A leucine, set on a loop beside a sheet of largely hydrophobic side chains, was the landmark of this binding site. It belonged to our target, a nuclear transport factor 2 family protein from Pseudomonadota, and facing it was an 86-residue minibinder. Every structure here was computed, as was every verdict on whether binding rose, fell or held steady.

The target sequence: MSDDLHTVILAREQQRCDALLAGDIEALSGLLSERLVFAHANTNYDDKASLLARMSSGNIVYNTLRISEPRVVDLGDTALLVSRLTAGVTVGGQDKAIDNWTLSVWTQEAGEWRLVAYQPTAIPG

The starting binder: DDDDDDDDEDEDERAELAEEFVEAMMNFIQLAQEYYKKNKKSIHSEIIEFIKLIQQFQESDDIEEKKKILKEIQKIIQKLAKKLKS

Co-folded model of the target and the binder:
């Protein structure tokens, strides 16, 4: 079955969201590149290992999470996903609300689409 | 307090850099999409360089370093724009 890139990337993003909500570390690990840079809205960042550790320890818990208004930019073996992300998270025991635009960079590694960069941003539009 | 104006100037400059950064990201994304649609050629090296510069920009705390990184991003954008027009 030949799926268009938009469908494939949105399915990978939905899988990532589901894994975050479930706290499913193994599923999440399979979606992340070893080169991941995951930027948080407060300018701190995680790599793959540190993000997974914060989730497994319960330091970050996603209570609600929804993406909307997705746009997929096809760049061949790399795809950019621009979307609006709304979430309720608990970080270090404190509840926080997230509502921002995000740029997610997905790239093919060994035949699998993996997230290699995640940047909250204000992209008009 | 007597240092509020100095702090506000740094925060204003950081905000201006963040706005320029977002604008540069949108310009690159739009040009990359147009180039790929027109040429169907890989621009993998430009994407990787762009991603590295984005990561360096968000990891830096130094205003002067952020300015340098933004100039490098603008150079990549200019190169891609020239390729699109040729």
């Amino acid at each position: 079955m030949s799926d268009d890139l938009h469908t494939v990337i949105l399915a990978r993003e939905q899988q990532r969201c589901d894994a975050l909500l479930a706290g499913d570390i193994e599923a999440l690990s399979g979606l992340l590149s070893e080169r991941l840079v995951f930027a948080h809205a407060n300018t701190n960042y995680d790599d793959k290992a540190s993000l997974l550790a914060r989730m497994s320890s319960g330091n970050i818990v996603y209570n609600t999470l929804r993406i909307s208004e997705p746009r997929v930019v096809d760049l061949g073996d790399t795809a950019l996903l621009v979307s609006r992300l709304t979430a309720g998270v608990t970080v270090g025991g404190q509840d926080k609300a997230i509502d921002n635009w995000t740029l997610s960079v997905w790239t093919q590694e060994a035949g699998e689409w993996r997230l290699v960069a995640y940047q909250p941003t204000a992209i008009p539009g | 307090d007597d240092d509020d104006d100095d702090d506000d100037e740094d925060e204003d400059e950081r905000a201006e850099l963040a706005e320029e950064f977002v604008e540069a990201m949108m310009n690159f994304i739009q040009l990359a999409q147009e180039y790929y649609k027109k040429n169907k050629k890989s621009i993998h090296s430009e994407i990787i360089e762009f991603i590295k510069l984005i990561q360096q920009f968000q990891e830096s705390d130094d205003i002067e370093e952020k300015k340098k990184i933004l100039k490098e991003i603008q150079k990549i954008i200019q190169k891609l724009a020239k390729k699109l027009k040729s």

That leucine was Leu75. The binder's first helix lay over it and over target Val73, Leu80 and Leu103, while the second helix reached across Val105 toward Tyr45. A script chose the mutations, and each variant was built on, and compared with, the current lead.

We began with Q55F+E59L, on the second helix, where Gln55 rested on target Val37 and Glu59 on Tyr45. After these mutations, the predicted affinity was about the same. Phe55 added target Ala39 and Leu59 added Thr43 and Asn44, but binder Met25 lost Thr121. Gains and losses may have cancelled, and the starting design stayed in place.

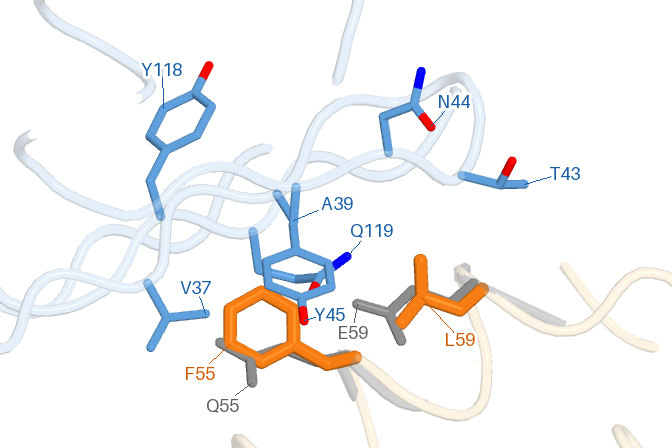
Q55F+E59L near target Val37, Ala39 and Tyr45, with the old binder laid onto the new pose, old side chains gray, new ones orange and target residues blue. Here and below, any dashes link polar atoms that lie close in one sampled model; the text follows the consensus of the predictions, so the two can differ.

In Q33E+I51V, the first helix's Gln33 had touched target Val73, and the second helix's Ile51 had touched Val105. Judged against the current lead, the modelled hold was firmer. Glu33 kept Val73 and formed a salt bridge with Arg71, while Val51 settled against Ala117. Pairing the arginine's charge was a plausible reason, though the smaller valine may have contributed. Both mutations were carried forward.

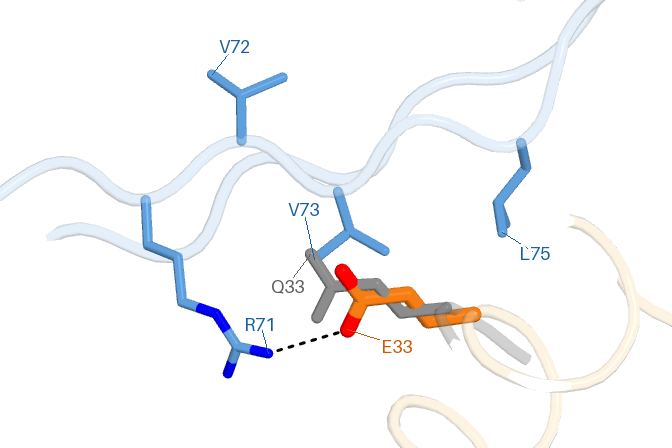
Q33E beside target Arg71 and Val73.

I48L+Q55H altered the second helix, where Ile48 grazed target Arg35 and Gln55 lay against Val37. In this variant, the computed hold was stronger. Leu48 still only brushed Arg35, His55 added Ala39, and binder Met26 lost Ile123. Phenylalanine had reached Ala39 too, without a net gain, so these contacts did not explain the result. This became the current lead.

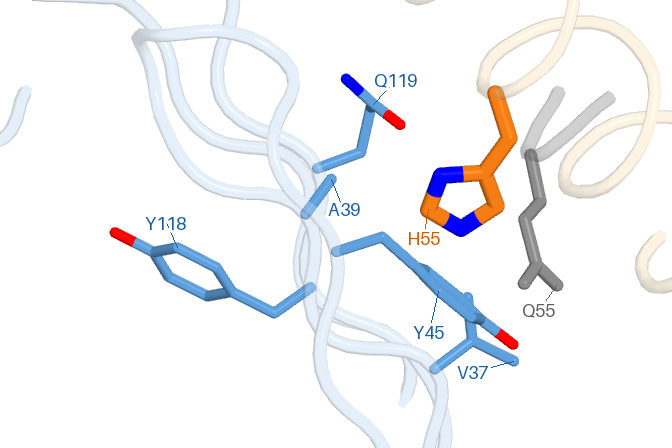
Q55H with target Val37, Ala39 and Tyr45.

Next came Q30D+E59A. Gln30, on the first helix, had no stable partner, and Glu59 by now only skimmed target Thr43 and Tyr45. Predicted binding surpassed that of the current lead. Asp30 joined Glu33 in pairing with Arg71, while Ala59 stayed lightly against Thr43. The added salt bridge probably helped, as might shedding a charge that had no partner. Both were kept.

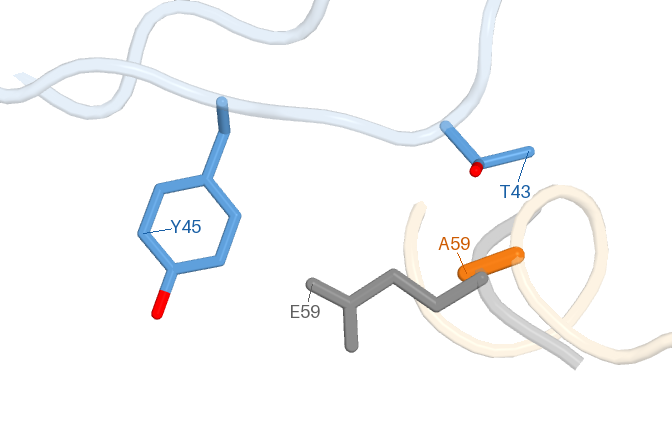
E59A near target Thr43 and Tyr45.

I47V+Q58M changed both ends of the second helix's contact face. Ile47 had touched target Leu75, Leu80 and Val105, and Gln58 had hydrogen-bonded to the backbone of Pro120. Put simply, the pair made the binder stick more tightly in the model. Val47 gave up Leu75, and Met58 lay along Thr121 and Ala122. Binder Val51 now met Gln119, and His55 hydrogen-bonded to Tyr45 and the Thr43 backbone. The helix seemed to have seated better as a whole, and this variant took over.

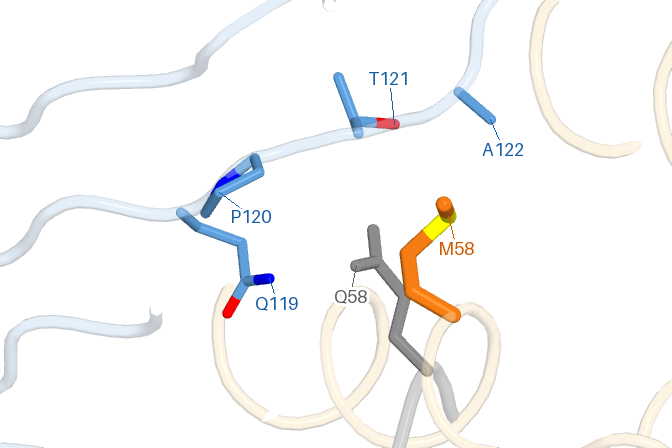
Q58M alongside target Gln119, Pro120, Thr121 and Ala122.

E23Q+M58N replaced Glu23, a first-helix residue with no lasting target contact, and that methionine on Thr121 and Ala122. The variant was predicted to bind less tightly than the current lead. Gln23 found no partner, and Asn58 hydrogen-bonded to target Gln119. Binder Val51 lost Gln119, His55 lost Thr43, and Ser42 lost Asp77. A short amide was probably a poor substitute for methionine's long nonpolar surface, and the pair was dropped.

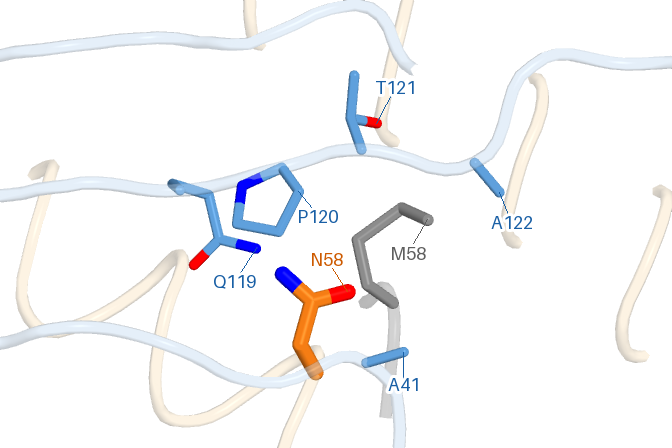
M58N near target Gln119, Thr121 and Ala122.

I43P+M58N made the same exchange at Met58 and also replaced Ile43, which reached target Leu75 from the binder's loop. After these mutations, the predicted affinity was far lower. Asn58 hydrogen-bonded to Thr121 and the Pro120 backbone, but Pro43 held nothing, and neighboring Ser42 and His44 lost their bonds to target Asp77 and Thr78. The steeper fall suggested that proline here disturbed the loop's grip.

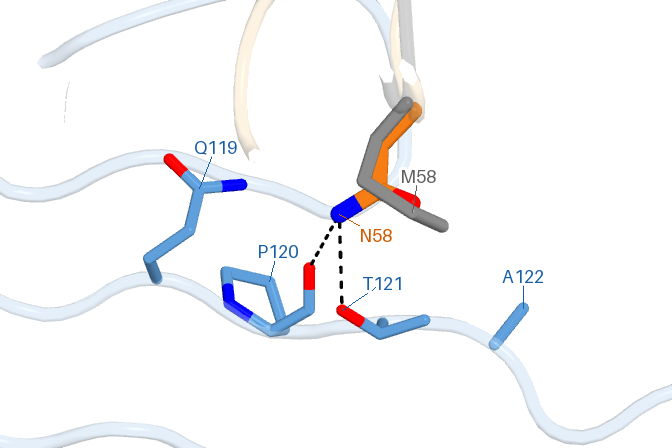
M58N with target Pro120 and Thr121.

In F21T+V51Y, the first helix's Phe21 had brushed target Thr121 and Ala122, and Val51 had touched Gln119. Against the current lead, the modelled hold was much looser. Thr21 lost touch, while Tyr51 spread widely, hydrogen-bonding to the backbones of Val37 and Tyr118. Yet binder Val47 lost Leu80, and His55 traded its bonds to Thr43 and Tyr45 for one to Gln119. The bulky ring may have displaced the helix despite its own new contacts.

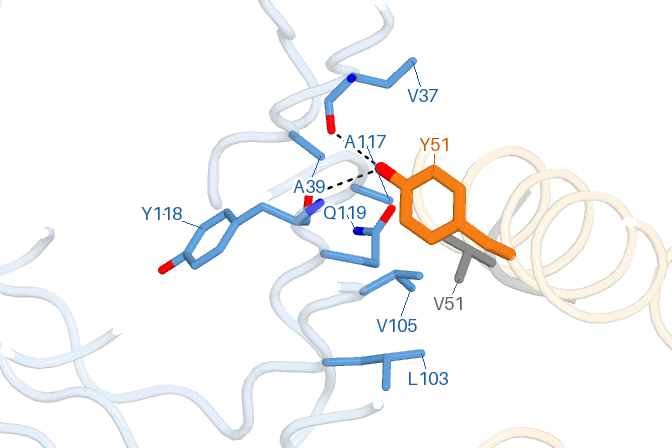
V51Y among target Val37, Ala117, Tyr118 and Gln119.

M26F+I29V+S42P involved Met26, which grazed target Arg71, Ile29, which sat on Val73 and Leu80, and the loop's Ser42, bonded to Asp77. The computed hold in this variant was far weaker. Phe26 reached Val82 and Trp101, Val29 added Val82, and Pro42 had no partner. On the other helix, His55 lost its hydrogen bonds. Repacking the first helix may have tilted the binder, though no single mutation could be blamed.

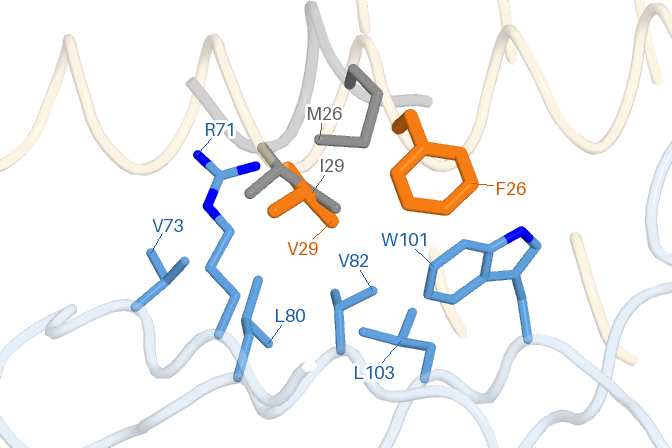
I29V and M26F facing target Val73, Leu80, Val82 and Trp101.

E33R+Y36K replaced Glu33, partner to target Arg71 and Val73, and Tyr36, which covered the stretch from Asp74 to Gly76. Predicted binding trailed the current lead by a wide margin. No reliable bound arrangement emerged, so there were no new contacts to read. Arginine would put like charges together at Arg71, and lysine would offer Leu75 less cover than an aromatic ring.

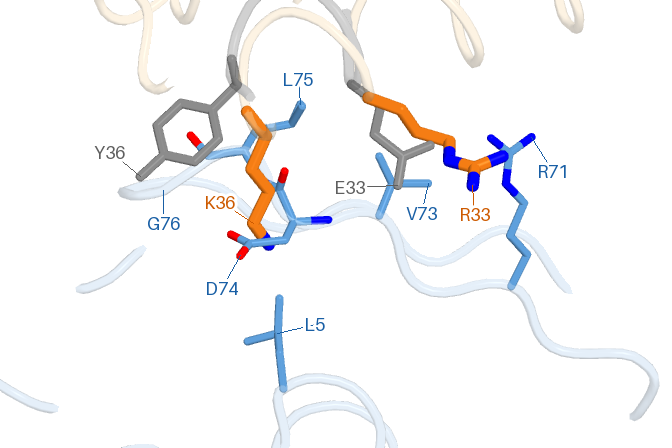
Y36K and E33R near target Arg71, Asp74 and Leu75, with the variant laid onto the earlier design's pose.

In A32L+L48Q, the first helix's Ala32 had nestled against target Leu75, and Leu48 had lightly touched Arg35, Val105, Val116 and Ala117. The pair was expected to make the binder stick much less tightly. Leu32, although larger, only grazed Leu75, and Gln48 kept just a faint contact with Arg35. Binder His44 also lost Thr107. Crowding at position 32, or a polar amide beside nonpolar residues at 48, could have been responsible.

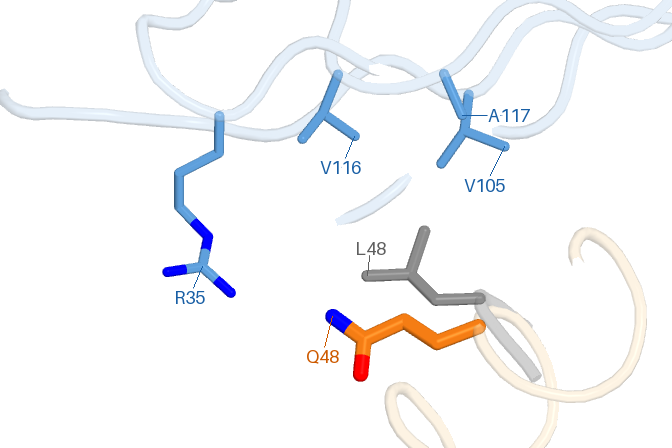
L48Q near target Arg35, Val105, Val116 and Ala117.

A18G+A32D changed Ala18, which had no regular target contact, and again the alanine against Leu75. This variant was predicted to bind far less tightly than the current lead, and it could not be placed with confidence. Aspartate would press a charge against a leucine, and glycine tends to loosen a helix, so either might have hurt.

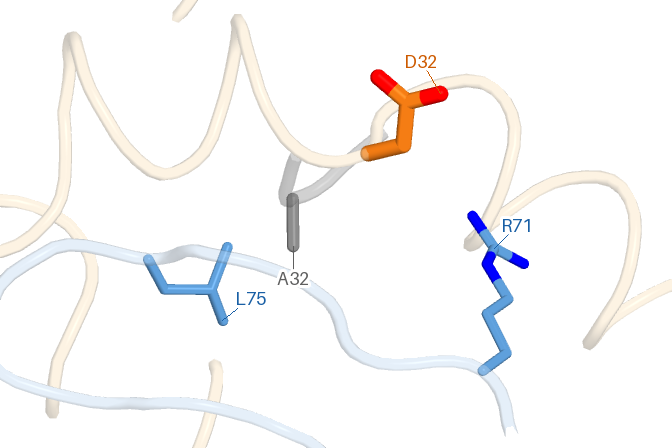
A32D beside target Leu75 and Arg71, with the variant laid onto the earlier design's pose.

I29T+V47L took one residue from each helix: Ile29, on target Val73 and Leu80, and Val47, on Leu80 and Val105. After the exchange, the computed affinity was much lower, and the position of the binder was uncertain. Threonine would bring a hydroxyl into a hydrophobic patch, and leucine might fit poorly where the beta-branched isoleucine and valine had both been accommodated.

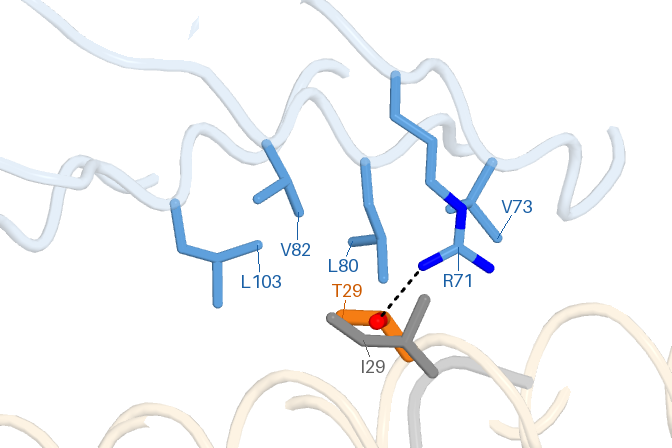
I29T facing target Val73, Leu80 and Leu103.

F50Y+V51A changed neighbors on the second helix, Phe50 against target Leu103 and Val51 against Gln119. Compared with the current lead, the modelled hold was far looser. Tyr50 hardly reached Leu103, Ala51 lost contact, and binder Val47 slipped off Leu80. The hydroxyl may have been unwelcome near leucine, and alanine was probably too short to fill valine's space.

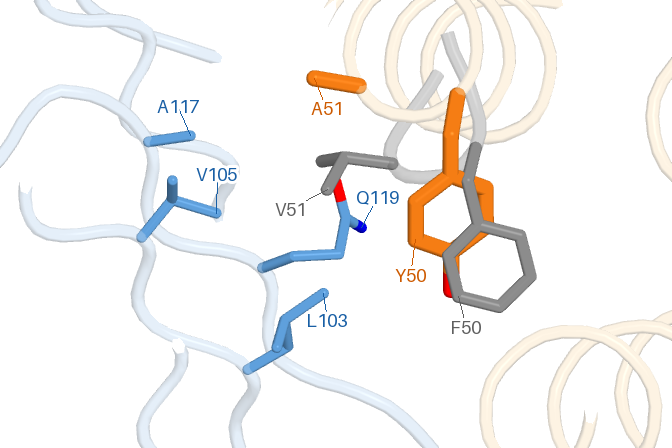
V51A and F50Y near target Leu103, Val105 and Gln119.

E33F+M58R+A59F replaced Glu33 at target Arg71, Met58 at Thr121 and Ala122, and Ala59, now resting on Thr43. In this variant, the predicted hold was much weaker, with no dependable model of the complex. It removed a salt bridge, put charge where nonpolar contact had served, and added bulk near Thr43. Their separate costs remained unknown.

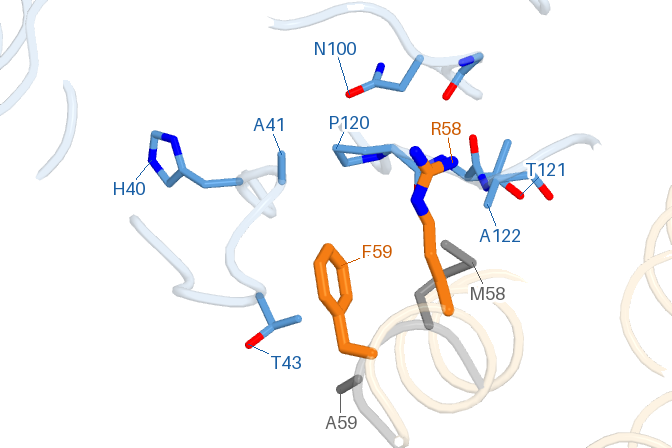
M58R and A59F near target Thr43, Thr121 and Ala122, with the variant laid onto the earlier design's pose.

E33W+I43K again changed Arg71's glutamate partner, together with the loop isoleucine on target Leu75. Computed binding fell well behind the current lead, and no trustworthy placement was found. Tryptophan could not supply a negative charge, and lysine would bring a positive one toward the leucine. Both explanations agreed with earlier variants at these positions.

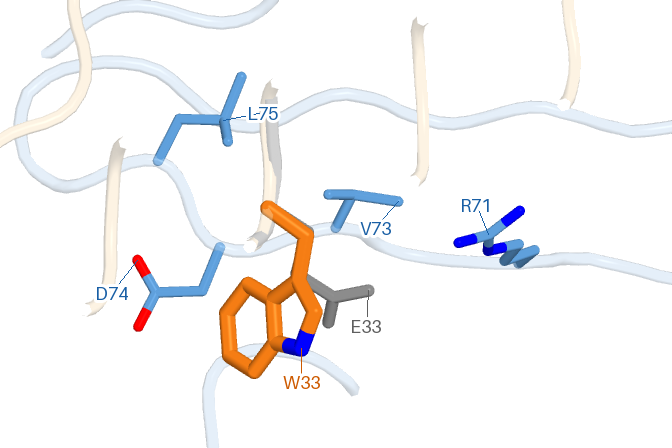
E33W near target Arg71 and Val73, with the variant laid onto the earlier design's pose.

M25Y+Y36L+M58T altered Met25 on target Thr121, Tyr36 on the Leu75 loop, and Met58 on Thr121 and Ala122. In plain terms, the binder was expected to stick far less tightly. The model left its position unresolved. Losing the flexible methionines around Thr121, along with the ring at the opposite end of the site, may have undermined both ends at once.

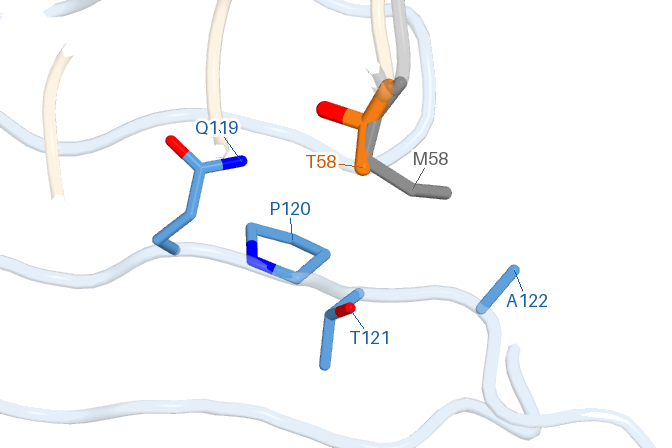
M58T near target Thr121 and Ala122, with the variant laid onto the earlier design's pose.

A18T+S42P+H44M changed the unengaged Ala18, the loop's Ser42, bonded to target Asp77, and His44, which opened the second helix, bonded to Thr78 and touched Thr107. This variant was predicted to bind more tightly than the current lead. Thr18 brushed Ala122, Pro42 had no partner, Met44 lay against both threonines, and binder Leu48 closed onto Val105. Nonpolar contact apparently outweighed the lost hydrogen bonds. Proline at 42 was thus tolerable, at least in this company, and all three mutations were kept.

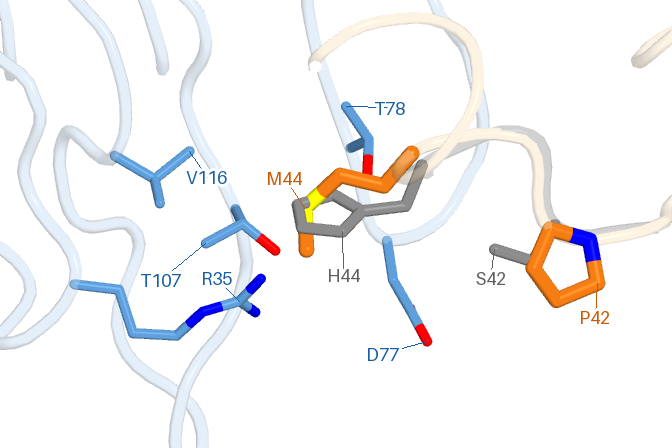
H44M and S42P near target Asp77, Thr78 and Thr107.

That variant was the best overall, with a confidently modelled interface and predicted binding far above that of the start. It carried A18T+Q30D+Q33E+S42P+H44M+I47V+I48L+I51V+Q55H+Q58M+E59A.

The final sequence: DDDDDDDDEDEDERAELTEEFVEAMMNFIDLAEEYYKKNKKPIMSEVLEFVKLIHQFMASDDIEEKKKILKEIQKIIQKLAKKLKS

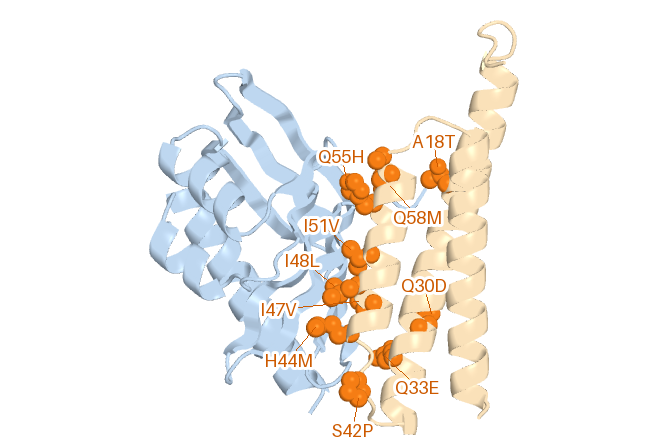
The final complex, with the target pale blue, the binder pale orange and side chains that differ from the start as orange spheres.

So what did this target want? Mutations always came in groups, which made each lesson an inference, but the predictions favored a closely fitted hydrophobic center. Binder Ile29 and Val47 covered target Val73, Leu80 and Val105, supported by Leu48, Phe50 and a medium-sized valine at 51. Around target Leu75, they favored a small alanine at binder position 32, an aromatic tyrosine at 36 and a hydrophobic isoleucine at 43.

At the edges, they favored acids at binder positions 30 and 33 to pair with target Arg71, and His55 to hydrogen-bond with Tyr45 and the Thr43 backbone, with a small Ala59 nearby. Flexible methionines at 25, 44 and 58 suited the target's threonines, lying against Thr121, Thr78 and Thr107.

The predictions disfavored variants with charged or polar groups in the hydrophobic center, extra bulk at 32 or 51, proline at 43, a basic or aromatic residue at 33, or polar replacements for Met58. A side chain that gained contacts while its neighbors lost theirs was seldom a good trade in these models.